The target is a DNA-binding protein from Methanospirillum.

Target sequence: MSAEEESAALIRLGHDDLIAAKILFEKDGPSSIICFHAQQTVEKGLKAVLIRKGTPIRKIHDLVELTELIQDLSLTLPVDGDMVALLNLYAVKARYDDTITDTLSPEEAIEIAKKVIEWSELVTFNH

Starting minibinder sequence: PTQLVEAGMILTESLVKDAGYKIEKAESEYEVVAIAMKTASILKALREQLLAKGNEEEVRQLREVFGNAARRVYLLVMEKRQ

Predicted complex (target, then binder):
């Protein structure tokens, strides 16, 4: 699979995660699961850009590491890096129930995910 | 750095070090995640308070300070989980 094809597939999967987050939000679903899907959207969007630009990123799950690699390409993220760093924890928190406190609202997480995936489409389109 | 940025650096360092101590003593993955999420919620609340007081340059520097702190909390969890 070419880098272009792999990148496009990740963006499609990222959109699926965003759709899942939005549906769960509309149905008053668990905040931790909503934020997990938002985290997955961001991870896939960042990876799609890095793969499209030729950066090897196998098995990187740390969103901050991914954003540092993006910055090394002289690209500007559409979201605050510190908010992305908070989202990192939802990759782990989603394995536990809702008795553990949240750091982000579902609205905040969905907004970050939306901005990142839309940006990733723009940056990877014939670029 | 300004007094505002320096306060952010001192407060986040204290929070992350305290989280590290508690995570080291934690006896379950549930406890580790609970400590990390609580620490991150305090970091976010502090972030919002300090960013509201800063000028453009202070906000830029504080975002870096809080991003690094949040990442350090994540790394503490990942190291404990192996």
């Amino acid at each position: 699979m070419s880098a272009e094809e792999e990148s496009a597939a990740l963006i499609r999967l990222g959109h699926d995660d965003l759709i899942a987050a939005k549906i769960l939000f509309e149905k008053d679903g668990p905040s931790s699961i909503i934020c997990f899907h938002a985290q997955q959207t961001v991870e896939k969007g960042l990876k799609a850009v890095l793969i499209r630009k030729g950066t090897p990123i196998r098995k990187i799950h740390d969103l901050v590491e991914l954003t540092e690699l993006i910055q090394d390409l002289s690209l500007t993220l559409p979201v605050d890096g510190d908010m992305v760093a908070l989202l990192n924890l939802y990759a782990v928190k989603a394995r536990y129930d809702d008795t553990i406190t949240d750091t982000l609202s579902p609205e905040e997480a969905i907004e970050i995910a939306k901005k990142v995936i839309e940006w990733s489409e723009l940056v990877t389109f014939n670029h | 750095p300004t007094q505002l940025v320096e306060a952010g650096m001192i407060l986040t360092e204290s929070l992350v070090k305290d989280a590290g101590y508690k995570i080291e003593k934690a006896e379950s993955e549930y406890e580790v995640v609970a400590i990390a999420m609580k620490t991150a919620s305090i970091l976010k609340a502090l972030r919002e308070q300090l960013l509201a007081k800063g000028n453009e340059e202070e906000v830029r520097q504080l975002r870096e300070v809080f991003g690094n702190a949040a990442r350090r909390v994540y790394l503490l969890v990942m190291e404990k989980r192996q």

All structures and outcomes here are model predictions, not experimental measurements.

Problem: What follows from mutating the binder's methionine 37 to tyrosine in helix 2 and arginine 63 to histidine in helix 3?

Solution: Predicted affinity falls sharply, so the starting sequence remains the working design. Met37 lies among the target's Leu89, Tyr90, Lys93 and loop residues Ile100 to Thr103. Tyrosine adds hydrogen bonds to the target backbone but leaves Leu89 and Lys93, while binder Glu29 and Val33 lose target Tyr96. His63 trades a salt bridge with target Asp80 for a hydrogen bond to Asp82. Either the bulkier ring at 37 or the lost charge could be responsible.

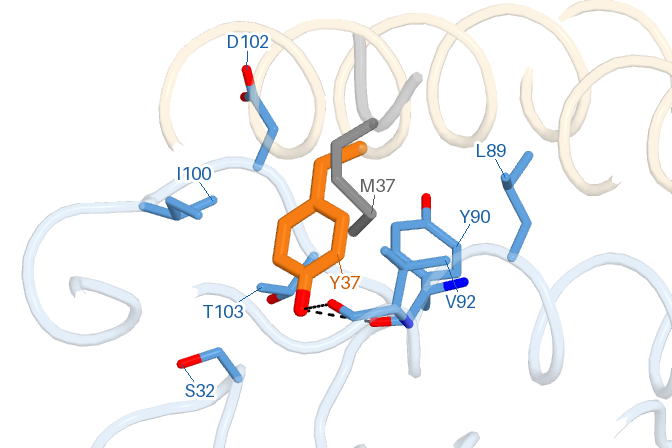
Methionine 37 to tyrosine, with the old side chain gray, the new one orange, and target residues including Leu89, Tyr90 and Ile100 blue. Each close-up shows one of several predicted models, with close polar atoms joined by dashes; the text goes by what most predictions agree on, which may be fewer bonds.

Problem: How does the binder fare with arginine 47 to tryptophan in helix 2 and arginine 71 to lysine in helix 3?

Solution: It ranks far worse, and neither mutation is kept. Arg47 forms salt bridges with target Asp80 and Asp82, and Arg71 with target Asp62 and Glu68. Tryptophan removes a positive charge and lysine shortens the reach of another, which may weaken these pairings, but the variant cannot be placed reliably.

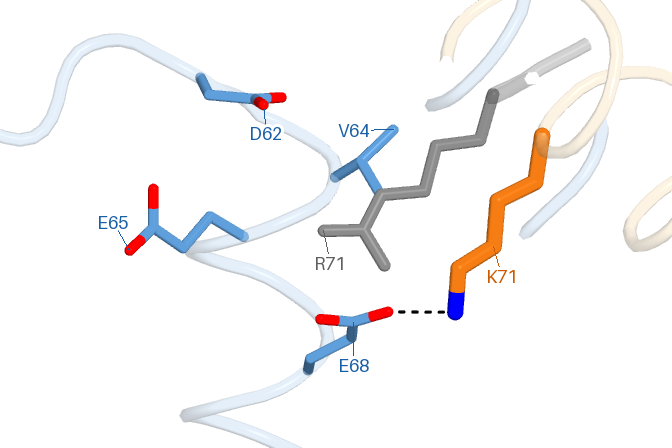
Arginine 71 to lysine, near target Asp62, Val64 and Glu68.

Problem: What if helix 3 takes arginine 71 to proline and tyrosine 74 to alanine?

Solution: The variant is much less likely to bind, by the model, and is dropped. Its position on the target is uncertain. Proline cannot make Arg71's salt bridges and tends to break helices, while alanine lacks the ring that rests against target Asp62, Asn88 and Leu89.

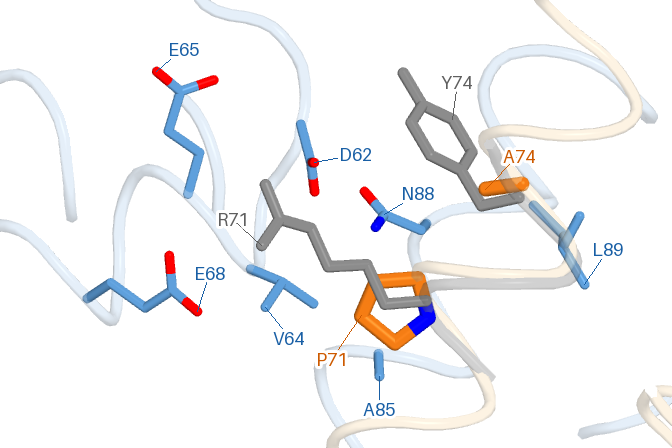
Arginine 71 to proline and tyrosine 74 to alanine, laid onto the earlier pose beside target Asp62, Asn88 and Leu89.

Problem: What comes of glutamate 29 to aspartate in helix 2, together with arginine 71 to histidine?

Solution: Predicted affinity rises, and both mutations enter the working design. The shorter Asp29 keeps the hydrogen bond and packing with target Tyr96. His71 gives up the salt bridges, but hydrogen-bonds to target Asp62 and lies against both it and Val64. A snug polar fit may suit this spot better than a long charged side chain, though this step does not separate the two mutations.

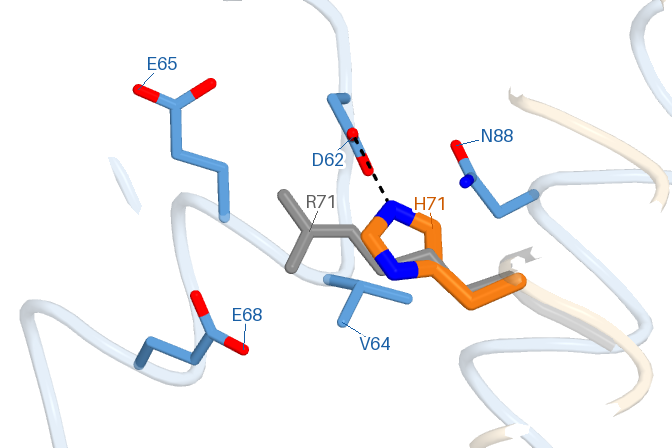
Arginine 71 to histidine, beside target Asp62, Val64 and Glu68.

Problem: How do serine 41 to proline and arginine 47 to valine, both in helix 2, affect the binder?

Solution: The result is far inferior by the score and is set aside. Ser41 only grazes the target loop around Asp102, whereas Arg47 pairs with target Asp82 and touches Met83. The model finds no dependable arrangement, so a kinked helix and a lost salt bridge remain only plausible causes.

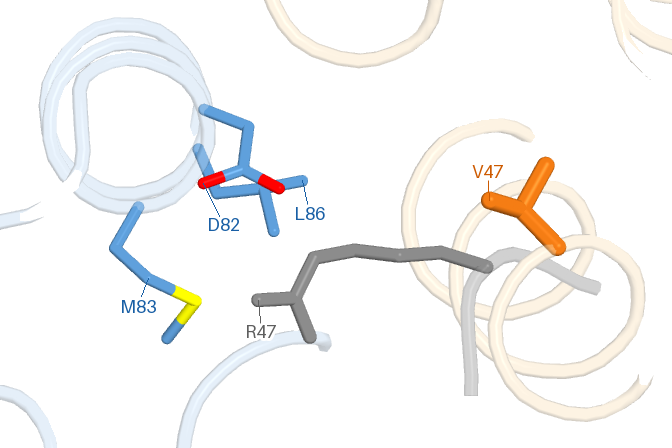
Arginine 47 to valine, overlaid on the earlier pose near target Asp82, Met83 and Leu86.

Problem: What about threonine 2 to serine in the binder's opening loop and leucine 50 to phenylalanine in helix 2?

Solution: The ranking is about level, and the working design stays as it is. Neither position holds a lasting contact with the target before or after, which probably explains the indifference.

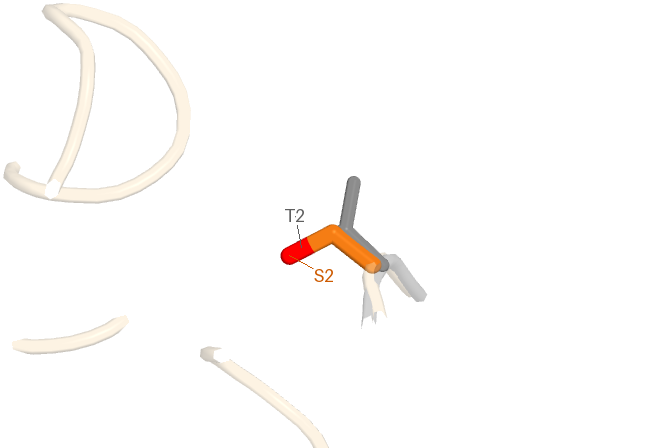
Threonine 2 to serine, with no target residue close enough to draw.

Problem: What happens with arginine 63 to isoleucine and alanine 70 to lysine in helix 3?

Solution: The pair is expected to reduce affinity greatly and is discarded. Isoleucine cannot replace Arg63's salt bridges to target Asp80 and Asp82. Ala70 sits against target Ala85, where lysine may lack room, although no trustworthy structure emerges to show this.

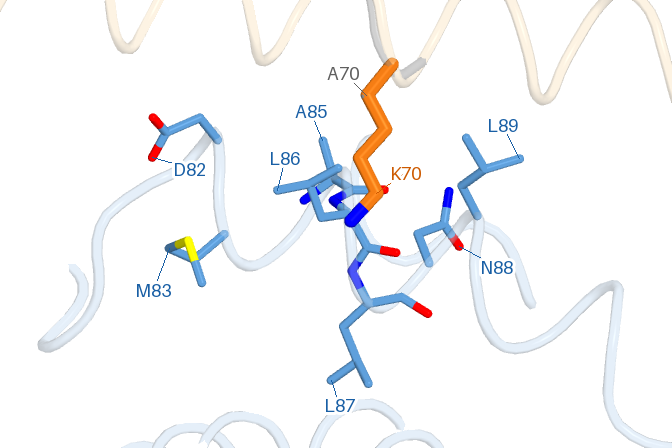
Alanine 70 to lysine, laid onto the earlier pose by target Ala85, Leu86 and Leu89.

Problem: How does the binder respond to valine 33 to tyrosine and serine 41 to phenylalanine in helix 2?

Solution: It ranks much worse, so the working design holds. Val33 nestles among target Val92, Lys93, Tyr96 and Ile100, and tyrosine retains only Val92 and Tyr96. Phe41 reaches target Thr101, but binder Asp29 loses its hydrogen bond to Tyr96. The added bulk may push the helix out of its close fit.

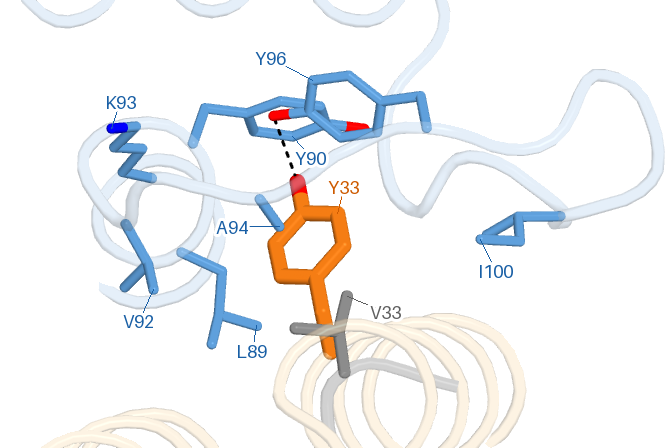
Valine 33 to tyrosine, among target Val92, Lys93, Tyr96 and Ile100.

Problem: What is the effect of alanine 40 to valine in helix 2 with methionine 78 to alanine in helix 3?

Solution: Predicted affinity falls steeply, and both are left behind. Ala40 lies against target Leu89 and Thr103, while Met78 merely brushes target Val92. A branched side chain at 40 might crowd the interface, but the variant's placement is too uncertain to tell.

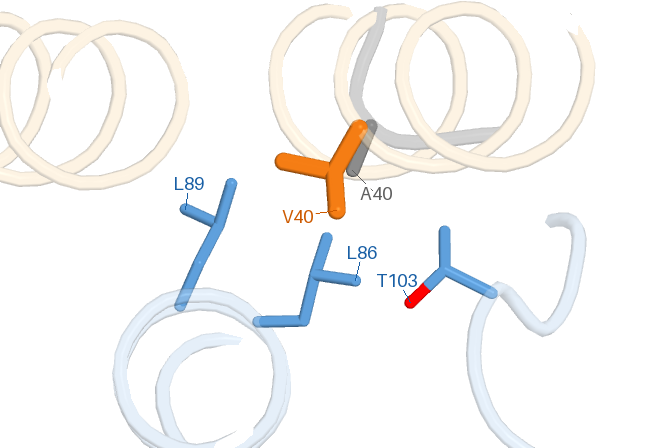
Alanine 40 to valine, superimposed on the earlier pose near target Leu86, Leu89 and Thr103.

Problem: Where do tyrosine 30 to glutamine and methionine 37 to phenylalanine, in helix 2, leave the binder?

Solution: It is inferior by the score, and the step is not kept. Tyr30 hydrogen-bonds to target Thr99 and leans on Tyr96 and Ile100, whereas glutamine hardly reaches Ile100. Phe37 keeps most of methionine's partners but loses target Lys93, and binder Ala40 and Val73 part from target Leu89. Poorer packing is a likely cause.

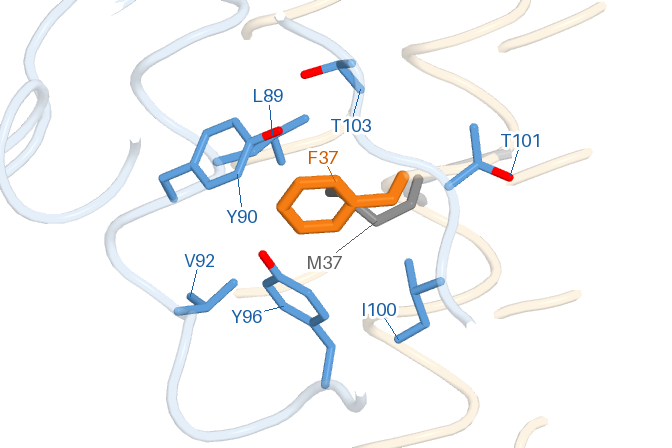
Methionine 37 to phenylalanine, among target Leu89, Tyr90, Ile100 and Thr103.

Problem: What if helix 1 takes glutamine 3 to leucine and glutamate 6 to methionine?

Solution: The variant is more likely to bind, by the model, and becomes the working design. Neither position steadily touches the target, before or after. Elsewhere the shifts are mixed: binder Ala34 gains target Ile100, for example, while binder Ala40 loses target Leu89. The contacts do not explain the gain, though an effect on the binder's own fold is possible.

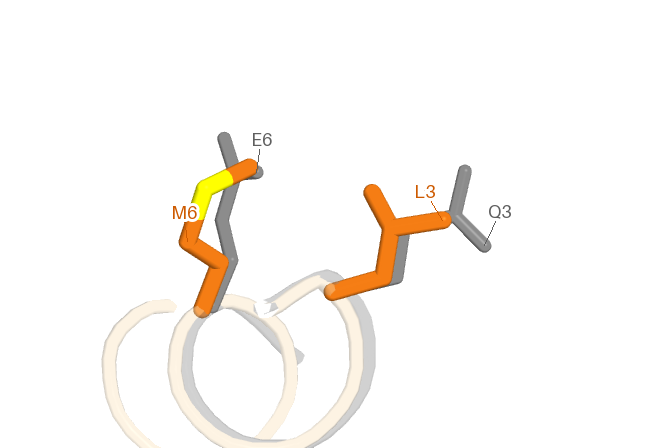
Glutamine 3 to leucine and glutamate 6 to methionine, with no target residue near enough to show.

Problem: What results from glutamate 48 to aspartate in helix 2 and leucine 75 to glutamine in helix 3?

Solution: Predicted affinity is essentially unchanged, and neither is adopted. Asp48 still puts a negative charge near target Glu108, so any repulsion presumably persists. Gln75 gives up only a glancing contact with target Asp62.

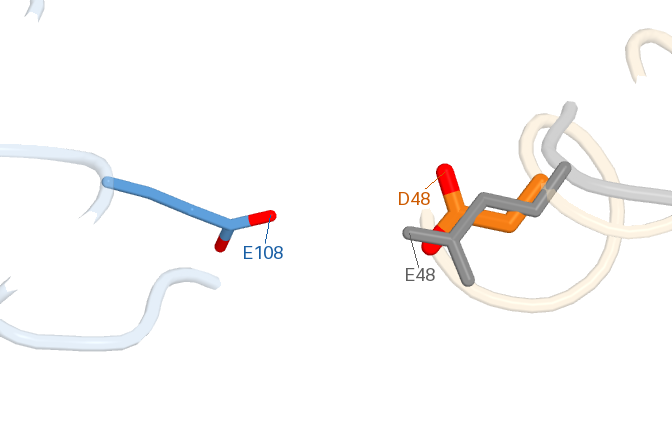
Glutamate 48 to aspartate, near target Glu108.

Problem: How does the binder do with tyrosine 30 to glutamate and histidine 71 to arginine?

Solution: It ranks far worse, so Tyr30 and His71 stay. Arg71 recovers its salt bridges with target Asp62 and Glu68. Glu30, however, loses target Thr99 and Ile100 and brings a negative charge close to target Asp97. Lost packing and repulsion probably contribute, and the return to arginine may as well.

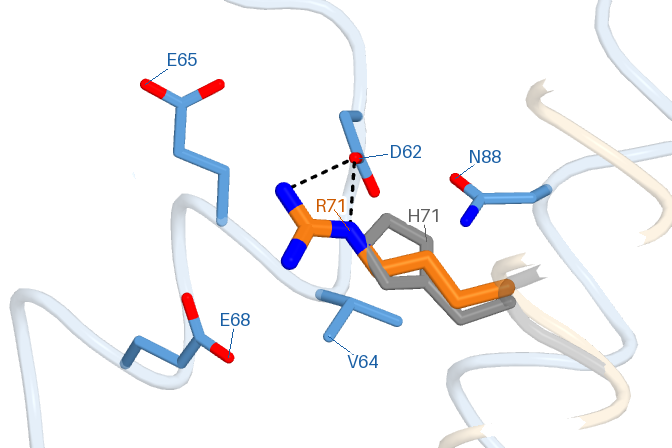
Histidine 71 to arginine, beside target Asp62, Val64 and Glu68.

Problem: What follows from tyrosine 30 to phenylalanine and methionine 78 to tryptophan in the binder?

Solution: These mutations are expected to reduce affinity and are not retained. Phe30 still rests on target Tyr96 and Ile100 but lacks the hydroxyl that bonds to Thr99. Trp78 finds no stable partner, and binder Met37 and Ala40 lose target Thr103. The hydroxyl may matter, although this step does not isolate it.

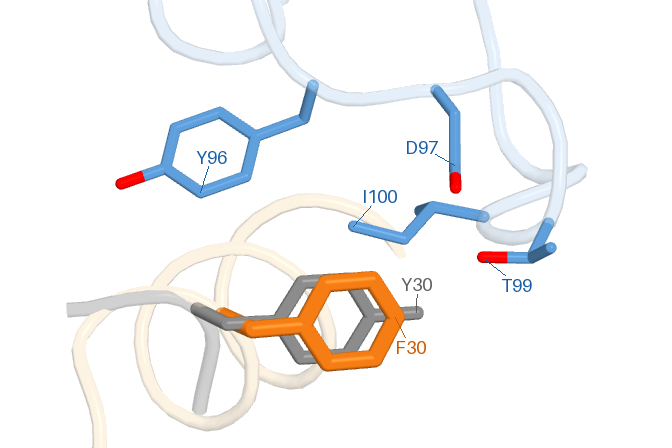
Tyrosine 30 to phenylalanine, near target Tyr96, Thr99 and Ile100.

Problem: What do alanine 40 to asparagine and arginine 47 to asparagine do in helix 2?

Solution: By the model, binding becomes far less likely, and the working design is unchanged. Asn40 puts a larger, polar group where alanine meets target Thr103, and neutral Asn47 cannot form the salt bridge to target Asp82. Either could hurt, but no reliable complex is predicted.

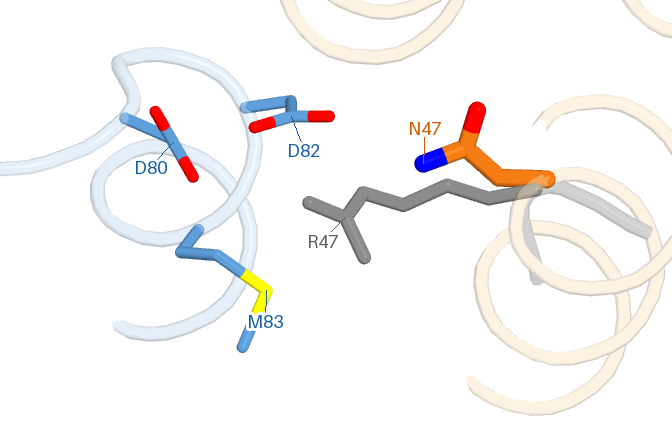
Arginine 47 to asparagine, laid onto the earlier pose by target Asp80, Asp82 and Met83.

Problem: How does the binder rank with aspartate 29 to methionine and arginine 63 to glutamine?

Solution: It ranks much worse, and both are dropped. The model cannot settle on how it docks. Methionine is ill suited to Asp29's hydrogen bond with target Tyr96, and glutamine lacks the charge that pairs with target Asp80 and Asp82, so two separate anchors may be weakened.

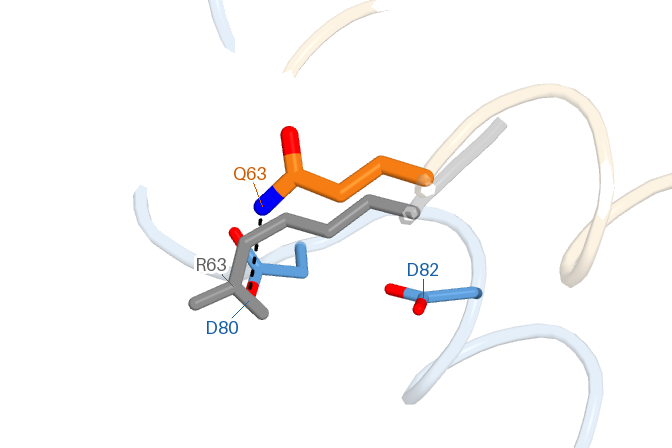
Arginine 63 to glutamine, near target Asp80 and Asp82.

Problem: What comes of the binder mutations valine 33 to leucine and tyrosine 74 to leucine?

Solution: Predicted affinity falls a long way, and neither is carried forward. Leu33 loses target Lys93 and Ile100, just as tyrosine does there, which suggests a space sized for valine. Leu74 keeps target Leu89 and gains Val92, but no longer reaches Asp62 or Asn88.

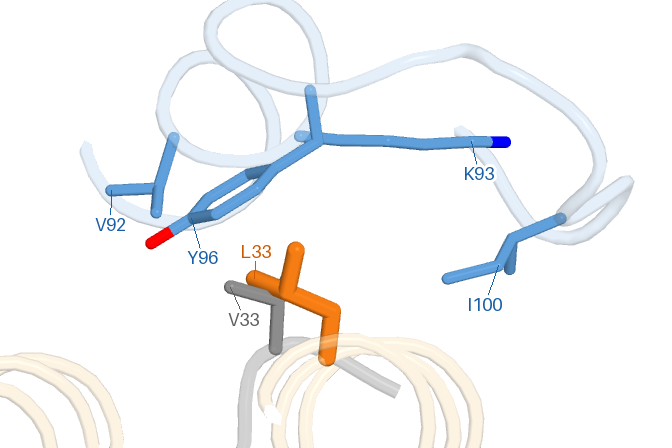
Valine 33 to leucine, among target Val92, Lys93, Tyr96 and Ile100.

Problem: What happens with glycine 67 to aspartate and leucine 75 to threonine in helix 3?

Solution: By the score the variant is far inferior, and the working design stands. Gly67 only skims target Asp82 and Ala85, whereas aspartate presses against Asp82, plausibly setting like charges against each other. Thr75 loses a faint contact with target Asp62 and is also less favorable in a helix.

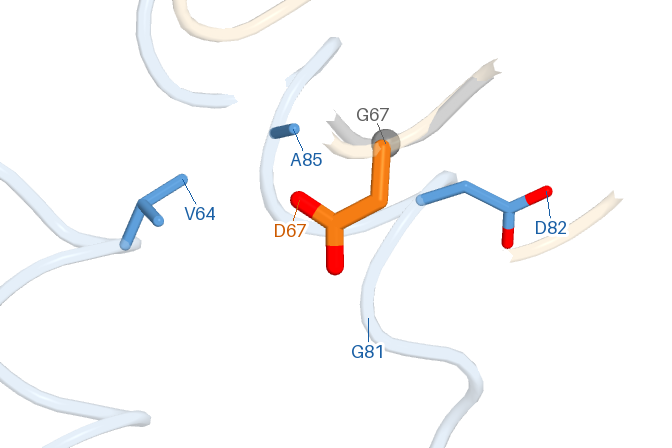
Glycine 67 to aspartate, near target Gly81, Asp82 and Ala85.

The best design overall carries glutamine 3 to leucine, glutamate 6 to methionine, glutamate 29 to aspartate and arginine 71 to histidine. It ranks far better than the start, and its interface is predicted with confidence.

Final sequence: PTLLVMAGMILTESLVKDAGYKIEKAESDYEVVAIAMKTASILKALREQLLAKGNEEEVRQLREVFGNAAHRVYLLVMEKRQ

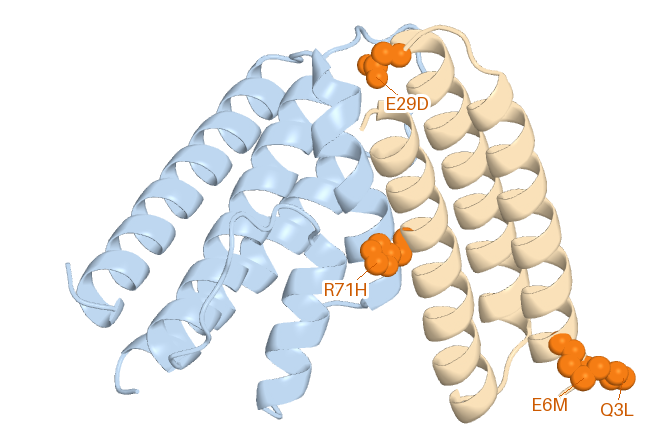
The final complex, with the target pale blue, the binder pale orange and side chains that differ from the start as orange spheres.

The predictions favor a binder that meets this target through helices 2 and 3, though each position's preference is an inference from paired mutations. On helix 2, they favor a short hydrogen-bonding Asp29 against target Tyr96, and Tyr30 with its ring on target Ile100 and its hydroxyl at Thr99. Compact Val33, flexible Met37 and small Ala40 fit the target surface from Leu89 to Thr103.

Positive charge at binder Arg47 and Arg63 suits the target's acidic Asp80 and Asp82, and binder Lys44, never varied, pairs with target Glu108. On helix 3, the predictions favor small residues at 67 and 70, histidine at 71 beside target Asp62, and tyrosine at 74 across target Asn88 and Leu89. Leu3 and Met6 appear to help as a pair from outside the interface.

The predictions disfavor variants with proline in the contact helices, extra bulk at binder positions 33, 37, 40 or 70, neutral replacements for Arg47 or Arg63, or acidic residues at 30 or 67, close to the target's own aspartates.